# Designing a minibinder for an Htaa domain-containing protein

The target is an Htaa domain-containing protein from an Actinomycetes bacterium.

Target sequence: MPNAPESSAHLTGLLWGLSGGFLTYLHRMNAHIQLSSGAGQTSTSDFYFPDQDQDQFDYHLLTGTLTFTGGVRVVAHHGLLNVAFVAPWLVISDRSVRLSVADERGESLPRIELADVSLPTPTCDGTTLMWSGAQTYLLESGLSLFGDAYPASTSLAPITLRIPWRE

Starting binder: GFPNIKAESSIPANDEDAYVIIKLEGVTKEQAKAVAKQIVKDYADGAKVKAKKDKDDDGNEYYIYYVPNFRVKVYKKNGDYRLKVQ

Folding the sequences together gives this model.
């Protein structure tokens, strides 16, 4: 059987819901959503970014870098609305968890540090390690993506991470 | 559309904000107003576009172009005109 397409229950990657306000706006404007490099959108309108081989992550310590690929670009208003989120990474250390995205020019470095992340206790079913609904807080370096309309530490949409478990 | 206008756009952070902000780079007030009117016209479904001019709490002028259930606010911040589309 080909891979079942619509259930995200066993899909590995990063899920990000953006916000209900923005999704409502996109629907009203008939905005064009461009998905690239394996990115997707779930039936609940969350965006999906595929995981990569997590070669920089220590499964014993649960620290290091988790990398995801894929791009989501939203275009409306004759190109005047043109915003992209590409290749999110999560850097997990003893002192912080930081979410970043690639520069809009499509290069992997430098990163745009978007948010501080509060990781919940992960769960593991023996094959998949999951952090569900991690709260995110806007960093000063990410303010311009939100129109400079919000102060640092503003709560953003939560993220959910699912990666293959490795002993 | 607007081939000579360079813009930088952003999305709202929270679930209750159904808008976007578009920064228009290097445009005049009249260019920004014209863009705002056109965006409203694109979604007016035949309704007449109305306009309002007012000042914010800091005394800065802004303009709103609107129809029922849709509006574009034109304002200046940090040297650039911006559109709040909602």
């Amino acid at each position: 059987m080909p891979n079942a397409p619509e259930s995200s229950a066993h899909l590995t990657g990063l899920l990000w819901g953006l916000s209900g306000g923005f999704l409502t706006y996109l629907h009203r404007m008939n905005a064009h959503i461009q998905l690239s490099s394996g990115a997707g959108q779930t039936s609940t309108s969350d965006f999906y970014f595929p995981d990569q081989d997590q070669d920089q992550f220590d499964y014993h310590l649960l620290t290091g870098t988790l990398t995801f690929t894929g791009g989501v670009r939203v275009v409306a208003h004759h190109g005047l609305l043109n915003v992209a989120f590409v290749a999110p990474w999560l850097v997990i250390s003893d002192r912080s968890v930081r979410l970043s995205v690639a520069d809009e020019r499509g290069e992997s470095l430098p990163r745009i540090e978007l948010a501080d992340v509060s990781l919940p206790t992960p769960t593991c079913d023996g094959t998949t390690l999951m952090w569900s609904g991690a709260q995110t807080y806007l960093l000063e370096s990410g303010l311009s993506l939100f129109g400079d309309a919000y102060p640092a530490s503003t709560s953003l949409a939560p993220i959910t991470l699912r990666i293959p478990w490795r002993e | 559309g607007f081939p000579n206008i360079k813009a930088e756009s952003s999305i709202p952070a929270n679930d209750e904000d159904a808008y976007v902000i578009i920064k228009l780079e290097g445009v005049t007030k009249e260019q920004a107003k014209a863009v705002a009117k056109q965006i409203v016209k694109d979604y007016a479904d035949g309704a007449k576009v109305k306009a309002k001019k007012d000042k914010d709490d800091d005394g800065n002028e802004y303009y709103i172009y609107y129809v029922p259930n849709f509006r574009v606010k034109v304002y200046k911040k940090n040297g650039d005109y911006r559109l709040k589309v909602q």

Every structure and outcome here comes from computation, not from laboratory measurement.

## Trial 1

Q: The binder's helical Asp42 hydrogen-bonds to target His78. What happens on changing Asp42 to Asn?

A: Predicted binding stays about level, so the starting design remains the reference, our running best. Asn only grazes His78, which suggests that the hydrogen bond contributes little.

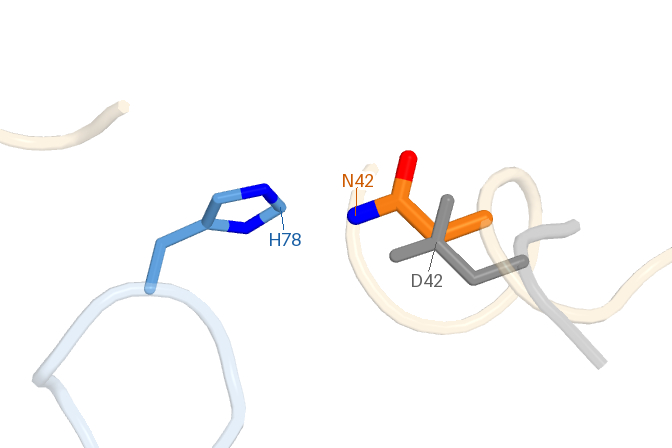
Asp42 to Asn beside target His78, with the old side chain gray, the new one orange and target residues blue. Dashes in these pictures mark polar contacts in a single prediction; some don't hold up in repeat predictions, and the text doesn't count them.

## Trial 2

Q: Two binder loop residues change together, Phe2 to Asn and Ala18 to Tyr. Phe2 rests on target His78 and Leu80, and Ala18 on target Gly21 and Thr24. What follows?

A: The modelled interaction gets weaker, and neither new residue can be placed with confidence. Lost hydrophobic packing or crowding against the target's helix could each be responsible.

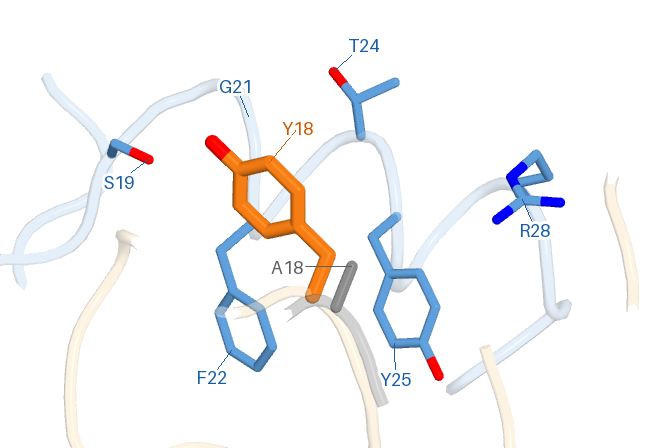
Ala18 to Tyr, with target Gly21, Thr24 and their neighbors.

## Trial 3

Q: Binder Ala13 lies against target Phe146 and Tyr150. What does changing Ala13 to Asp do?

A: The variant is predicted to bind much more weakly. The position of Asp is uncertain, but burying a charge against aromatic rings would probably be costly.

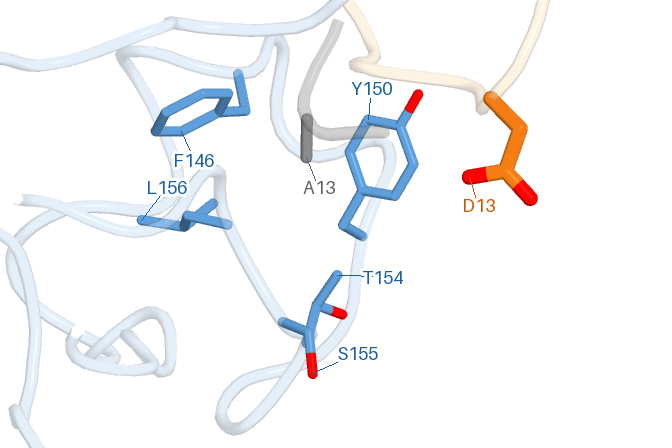
Ala13 to Asp, laid onto the reference's pose, near target Phe146 and Tyr150.

## Trial 4

Q: Binder Lys77 hydrogen-bonds to the backbone of target Asp148. How does Lys77 to Leu fare?

A: Predicted binding hardly moves, and the reference stands. Leu makes no lasting target contact, so this hydrogen bond also looks dispensable.

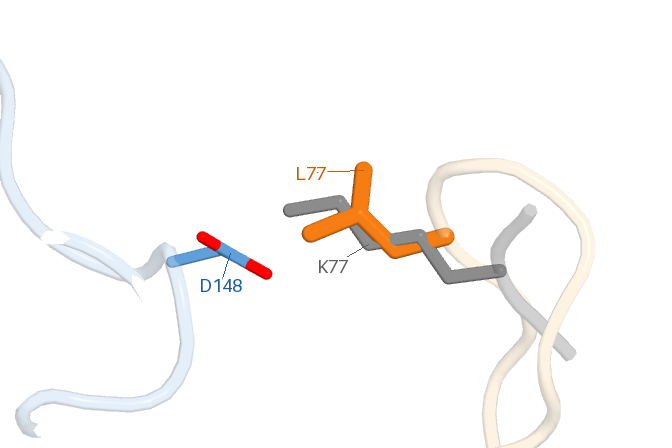
Lys77 to Leu beside target Asp148.

## Trial 5

Q: The backbone of binder Asn14, in a loop, hydrogen-bonds to target Ser19. What comes of Asn14 to Gly?

A: The modelled interaction gets stronger, and this design becomes the reference. Gly14 forms a backbone-to-backbone hydrogen bond with target Gly21, although binder Ala18 leaves that residue and binder Lys77 loses its bond. Glycine's conformational freedom probably helps the loop settle against the start of the target's helix.

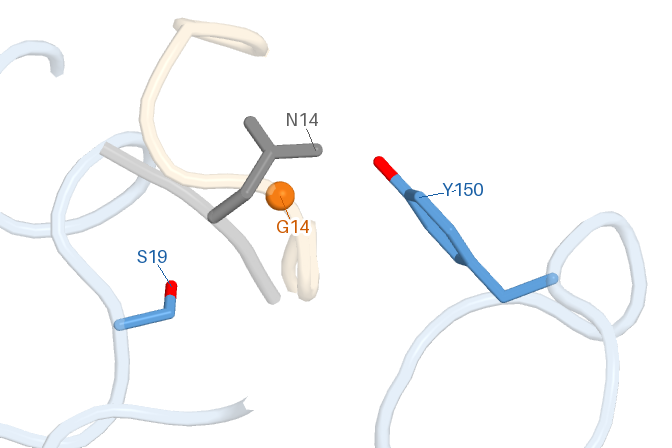
Asn14 to Gly, with target Ser19 and Tyr150.

## Trial 6

Q: Binder Ile11 packs against target Phe22, Val83, Phe85 and Phe146, and shares a backbone hydrogen bond with target Leu145. What if we change Ile11 to Val?

A: We get a design predicted to bind more weakly. Val holds no stable contact, and binder Pro12 slips off target Gly21. Though only one carbon shorter, Val seems too small to anchor the loop in this hydrophobic pocket.

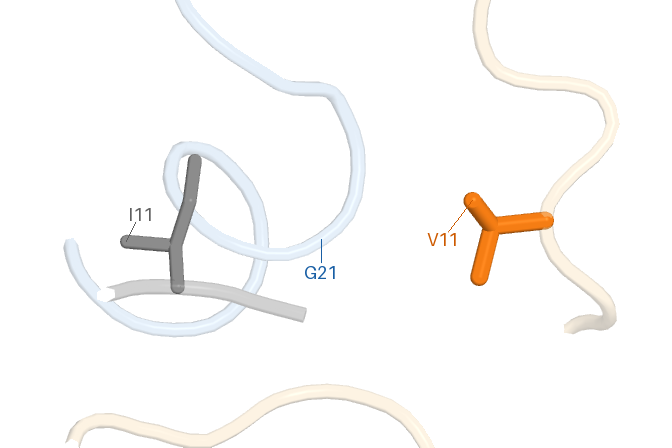
Ile11 to Val near target Gly21, with the old binder laid onto the new pose.

## Trial 7

Q: Binder Val74 has no regular target contact, while binder Val85 touches target Tyr25. What results from Val74 to Leu with Val85 to Ile?

A: The pair is predicted to bind more tightly and joins the reference. Leu74 stays off the target, while Ile85 reaches both Tyr25 and His77. Binder Ser10 loses its bond to target Gly147. The longer reach of Ile may help, but so may Leu's effect within the binder.

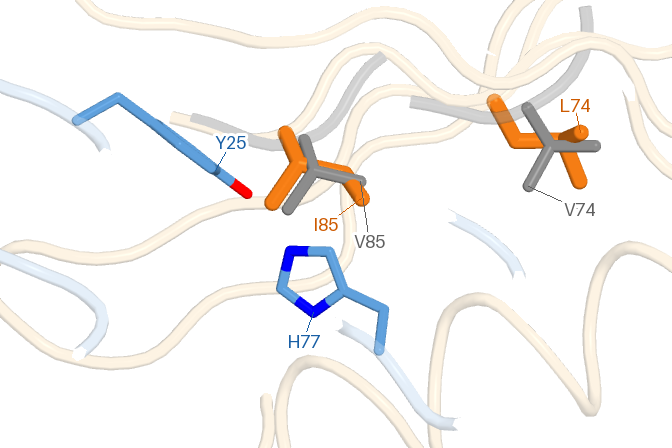
Val85 to Ile and Val74 to Leu, with target Tyr25 and His77.

## Trial 8

Q: Binder Gly14 has its backbone bond to target Gly21, and binder Asp80 makes no consistent target contact. What about Gly14 to Lys with Asp80 to Asn?

A: Together they weaken the modelled interaction. Lys14 trades the bond for packing on target Tyr150, binder residues 11, 12 and 19 lose contacts, and Asn80 stays clear. A disturbed loop is the likely cause, though the two changes are not separated.

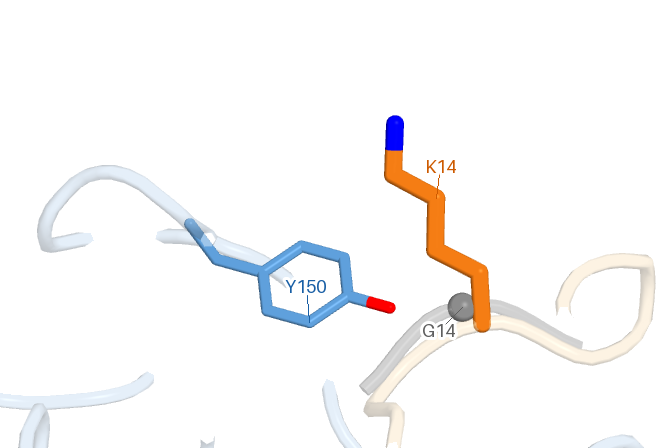
Gly14 to Lys beside target Tyr150.

## Trial 9

Q: On the binder's strands, Leu24 touches target Leu80, and Ile85 touches target Tyr25 and His77. Where do Leu24 to Phe and Ile85 to Val take us?

A: Predicted binding is much the same, and neither change is kept. Phe24 makes no persistent contact, and Val85 retains only Tyr25. Unless the changes offset each other, this casts doubt on Ile85 as the source of the gain in trial 7.

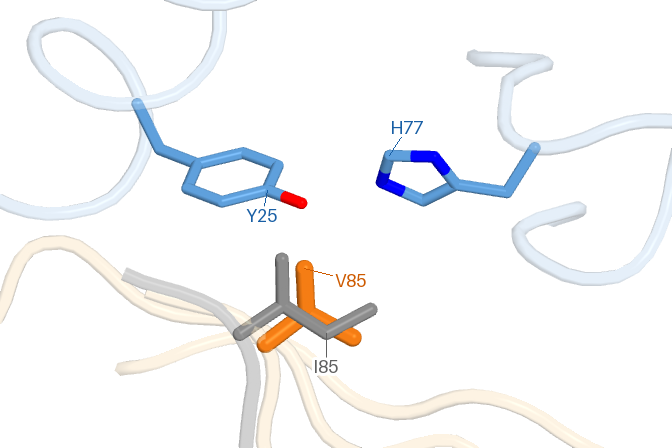
Ile85 to Val, with target Tyr25 and His77.

## Trial 10

Q: Binder Glu25 has no settled contact with the target, and binder Phe70 leans on target Met29. What is the effect of Glu25 to Tyr with Phe70 to Val?

A: The modelled interaction strengthens, and both changes enter the reference. The binder's new Tyr25 stays off the target, Val70 still meets Met29, and binder residues 7, 9 and 10 shed contacts. These contacts do not explain the gain, and neither change can take the credit alone.

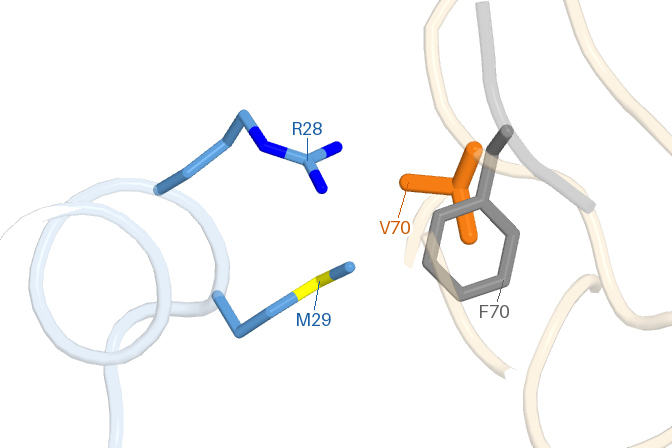
Phe70 to Val, with target Arg28 and Met29.

## Trial 11

Q: Binder Pro12 nestles against target Gly21, Phe22 and Tyr150, its backbone bonded to target Ser19. How does Pro12 to Phe turn out?

A: The modelled interaction gets far weaker. Phe lies instead on target Ala149, Tyr150 and Pro151, the Ser19 bond disappears, and binder Ala13 shifts from Tyr150 to Phe22. Proline's compact, rigid ring probably holds the loop in a shape that Phe cannot preserve.

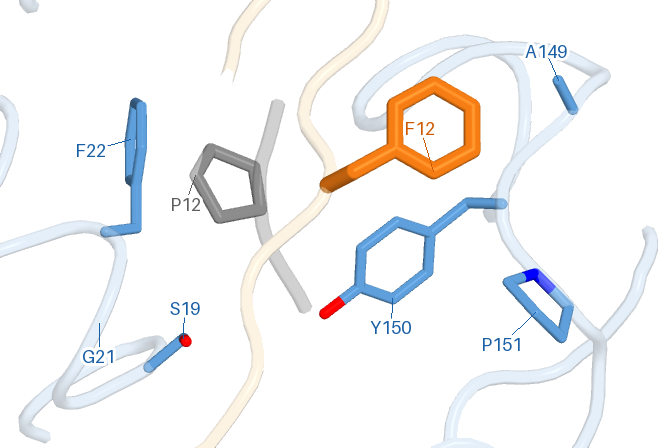
Pro12 to Phe, with target Ser19, Gly21, Phe22 and Ala149 to Pro151.

## Trial 12

Q: Binder Asp17 packs against target Tyr150 and bonds to it through the backbone, while binder Ala18 sits on target Thr24 and Tyr25. What do Asp17 to Gly and Ala18 to Asp produce?

A: This variant is expected to bind more weakly. Gly17 leaves Tyr150 and just brushes target Gly21. Asp18 gains a salt bridge with target Arg28, as does binder Arg82 with target Asp148. Exposed salt bridges often add little, and here may not repay the lost hold on Tyr150.

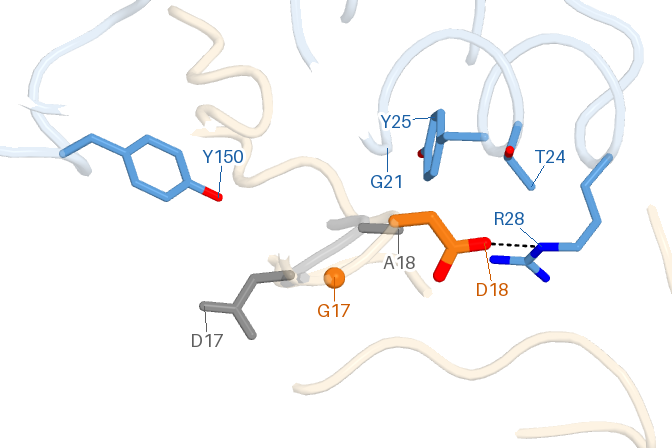
Asp17 to Gly and Ala18 to Asp, with target Tyr25, Arg28, Tyr150 and nearby residues.

## Trial 13

Q: Binder Ala13 now contacts target Phe146, Tyr150 and Thr154, and binder Ala18 still meets target Thr24 and Tyr25. What happens with Ala13 to Leu plus Ala18 to Asp?

A: The design is predicted to bind far more weakly. Leu13 keeps both aromatic partners and reaches target Leu156, but Asp18 only skims target Tyr25 and Arg28. Binder Gly14 loses its backbone bond, and binder Glu8 approaches the like charge of target Asp148. Leu may push the loop out of place, though Asp18 could share the blame.

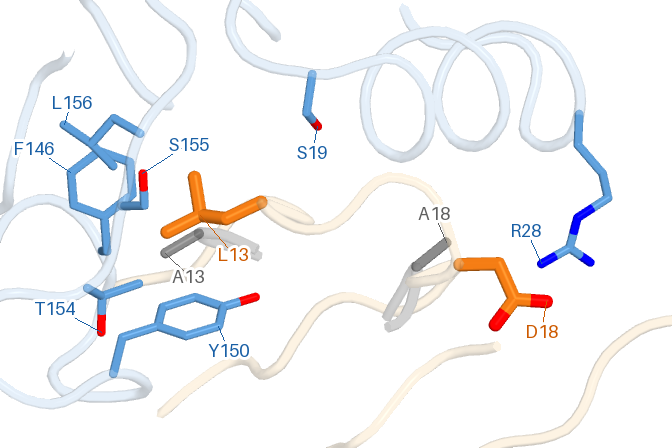
Ala13 to Leu and Ala18 to Asp, with target Arg28, Phe146, Tyr150 and Leu156 among the residues drawn.

## Trial 14

Q: Binder Leu24 contacts target Leu80, and binder Ile85 spans target Tyr25 and His77. What of Leu24 to Tyr with Ile85 to Val?

A: Here the modelled interaction gets weaker. Tyr24 keeps Leu80, Val85 gives up His77, and binder Ile22 loses target Leu81, while binder Lys23 gains a salt bridge to target Asp148. Comparison with trial 9 suggests that Tyr is less suitable than Phe, but the reference has changed in between.

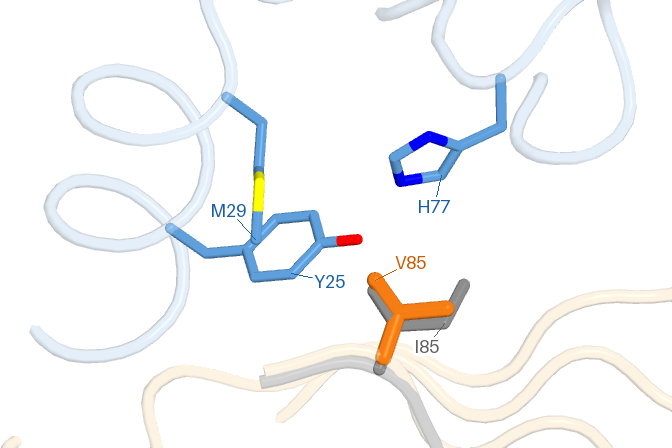
Ile85 to Val, with target Tyr25, Met29 and His77.

## Trial 15

Q: Binder Ile21 lightly touches target Ala149, and binder Val70 packs against target Met29. How do Ile21 to Phe and Val70 to Ser perform?

A: Predicted binding weakens sharply. Phe21 presses on Ala149 and binder residues 9 to 11 gain contacts, but Ser70 scarcely reaches Met29. Small, polar Ser may leave that methionine poorly covered, or bulky Phe may distort the fit.

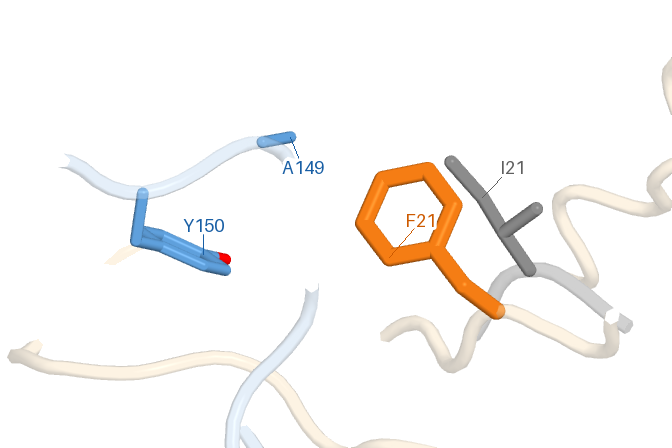
Ile21 to Phe, with target Ala149 and Tyr150.

## Trial 16

Q: Binder Gly14 bonds to the backbone of target Gly21. What does Gly14 to Asp do by itself?

A: The result is predicted to bind more weakly. Asp loses the bond and only grazes Gly21, while binder Ile22 moves off target Leu81 and picks up His77. Asn, Lys and Asp all lack this bond, suggesting that the loop fits best with no side chain here.

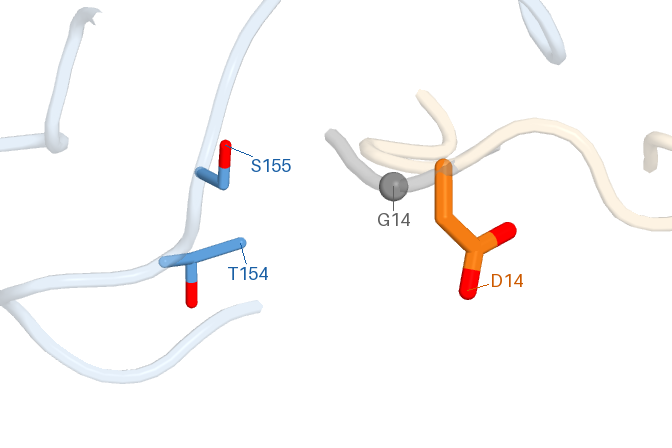
Gly14 to Asp, with target Thr154 and Ser155.

## Trial 17

Q: Binder Asp15 hydrogen-bonds to the backbone of target Gly20. What follows from Asp15 to Asn?

A: The modelled interaction is essentially unchanged, so the reference stays. Asn keeps the bond, packs against Gly20 and adds a backbone bond to target Gly21. The negative charge appears unnecessary.

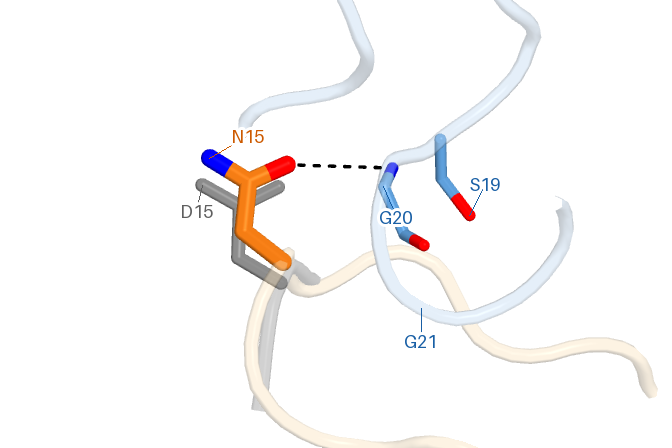
Asp15 to Asn, with target Ser19, Gly20 and Gly21.

## What the predictions favor

The best design comes from trial 10 and carries Asn14 to Gly, Glu25 to Tyr, Phe70 to Val, Val74 to Leu and Val85 to Ile. It has a confidently modelled interface and is predicted to bind far more tightly than the starting design.

Final binder: GFPNIKAESSIPAGDEDAYVIIKLYGVTKEQAKAVAKQIVKDYADGAKVKAKKDKDDDGNEYYIYYVPNVRVKLYKKNGDYRLKIQ

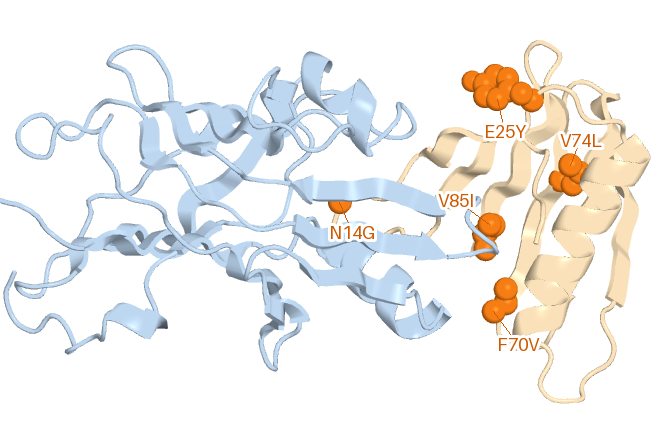
The final complex, with the target pale blue, the binder pale orange and the side chains that differ from the start as orange spheres.

Above all, the predictions favor a closely fitted binder loop against target Gly21, Phe22, Phe146 and Tyr150. It needs hydrophobic Ile at 11, rigid Pro at 12, small nonpolar Ala at 13 and flexible Gly at 14. Either Asp or Asn serves at 15. Asp17 and Ala18 are best retained, although they were only changed in pairs.

Beyond the loop, binder Phe2, Val20, Ile22 and Leu24 cover target Leu80 and Leu81, Val70 meets target Met29, and Ile85 meets target Tyr25 and His77. Nonpolar side chains suit these contacts, with less certainty about their ideal size. The hydrogen bonds made by binder Asp42 and Lys77 appear optional.

The predictions argue against shortening binder Ile11, adding bulk or charge at positions 12 to 14, and giving up the loop's fit for extra contacts or exposed salt bridges.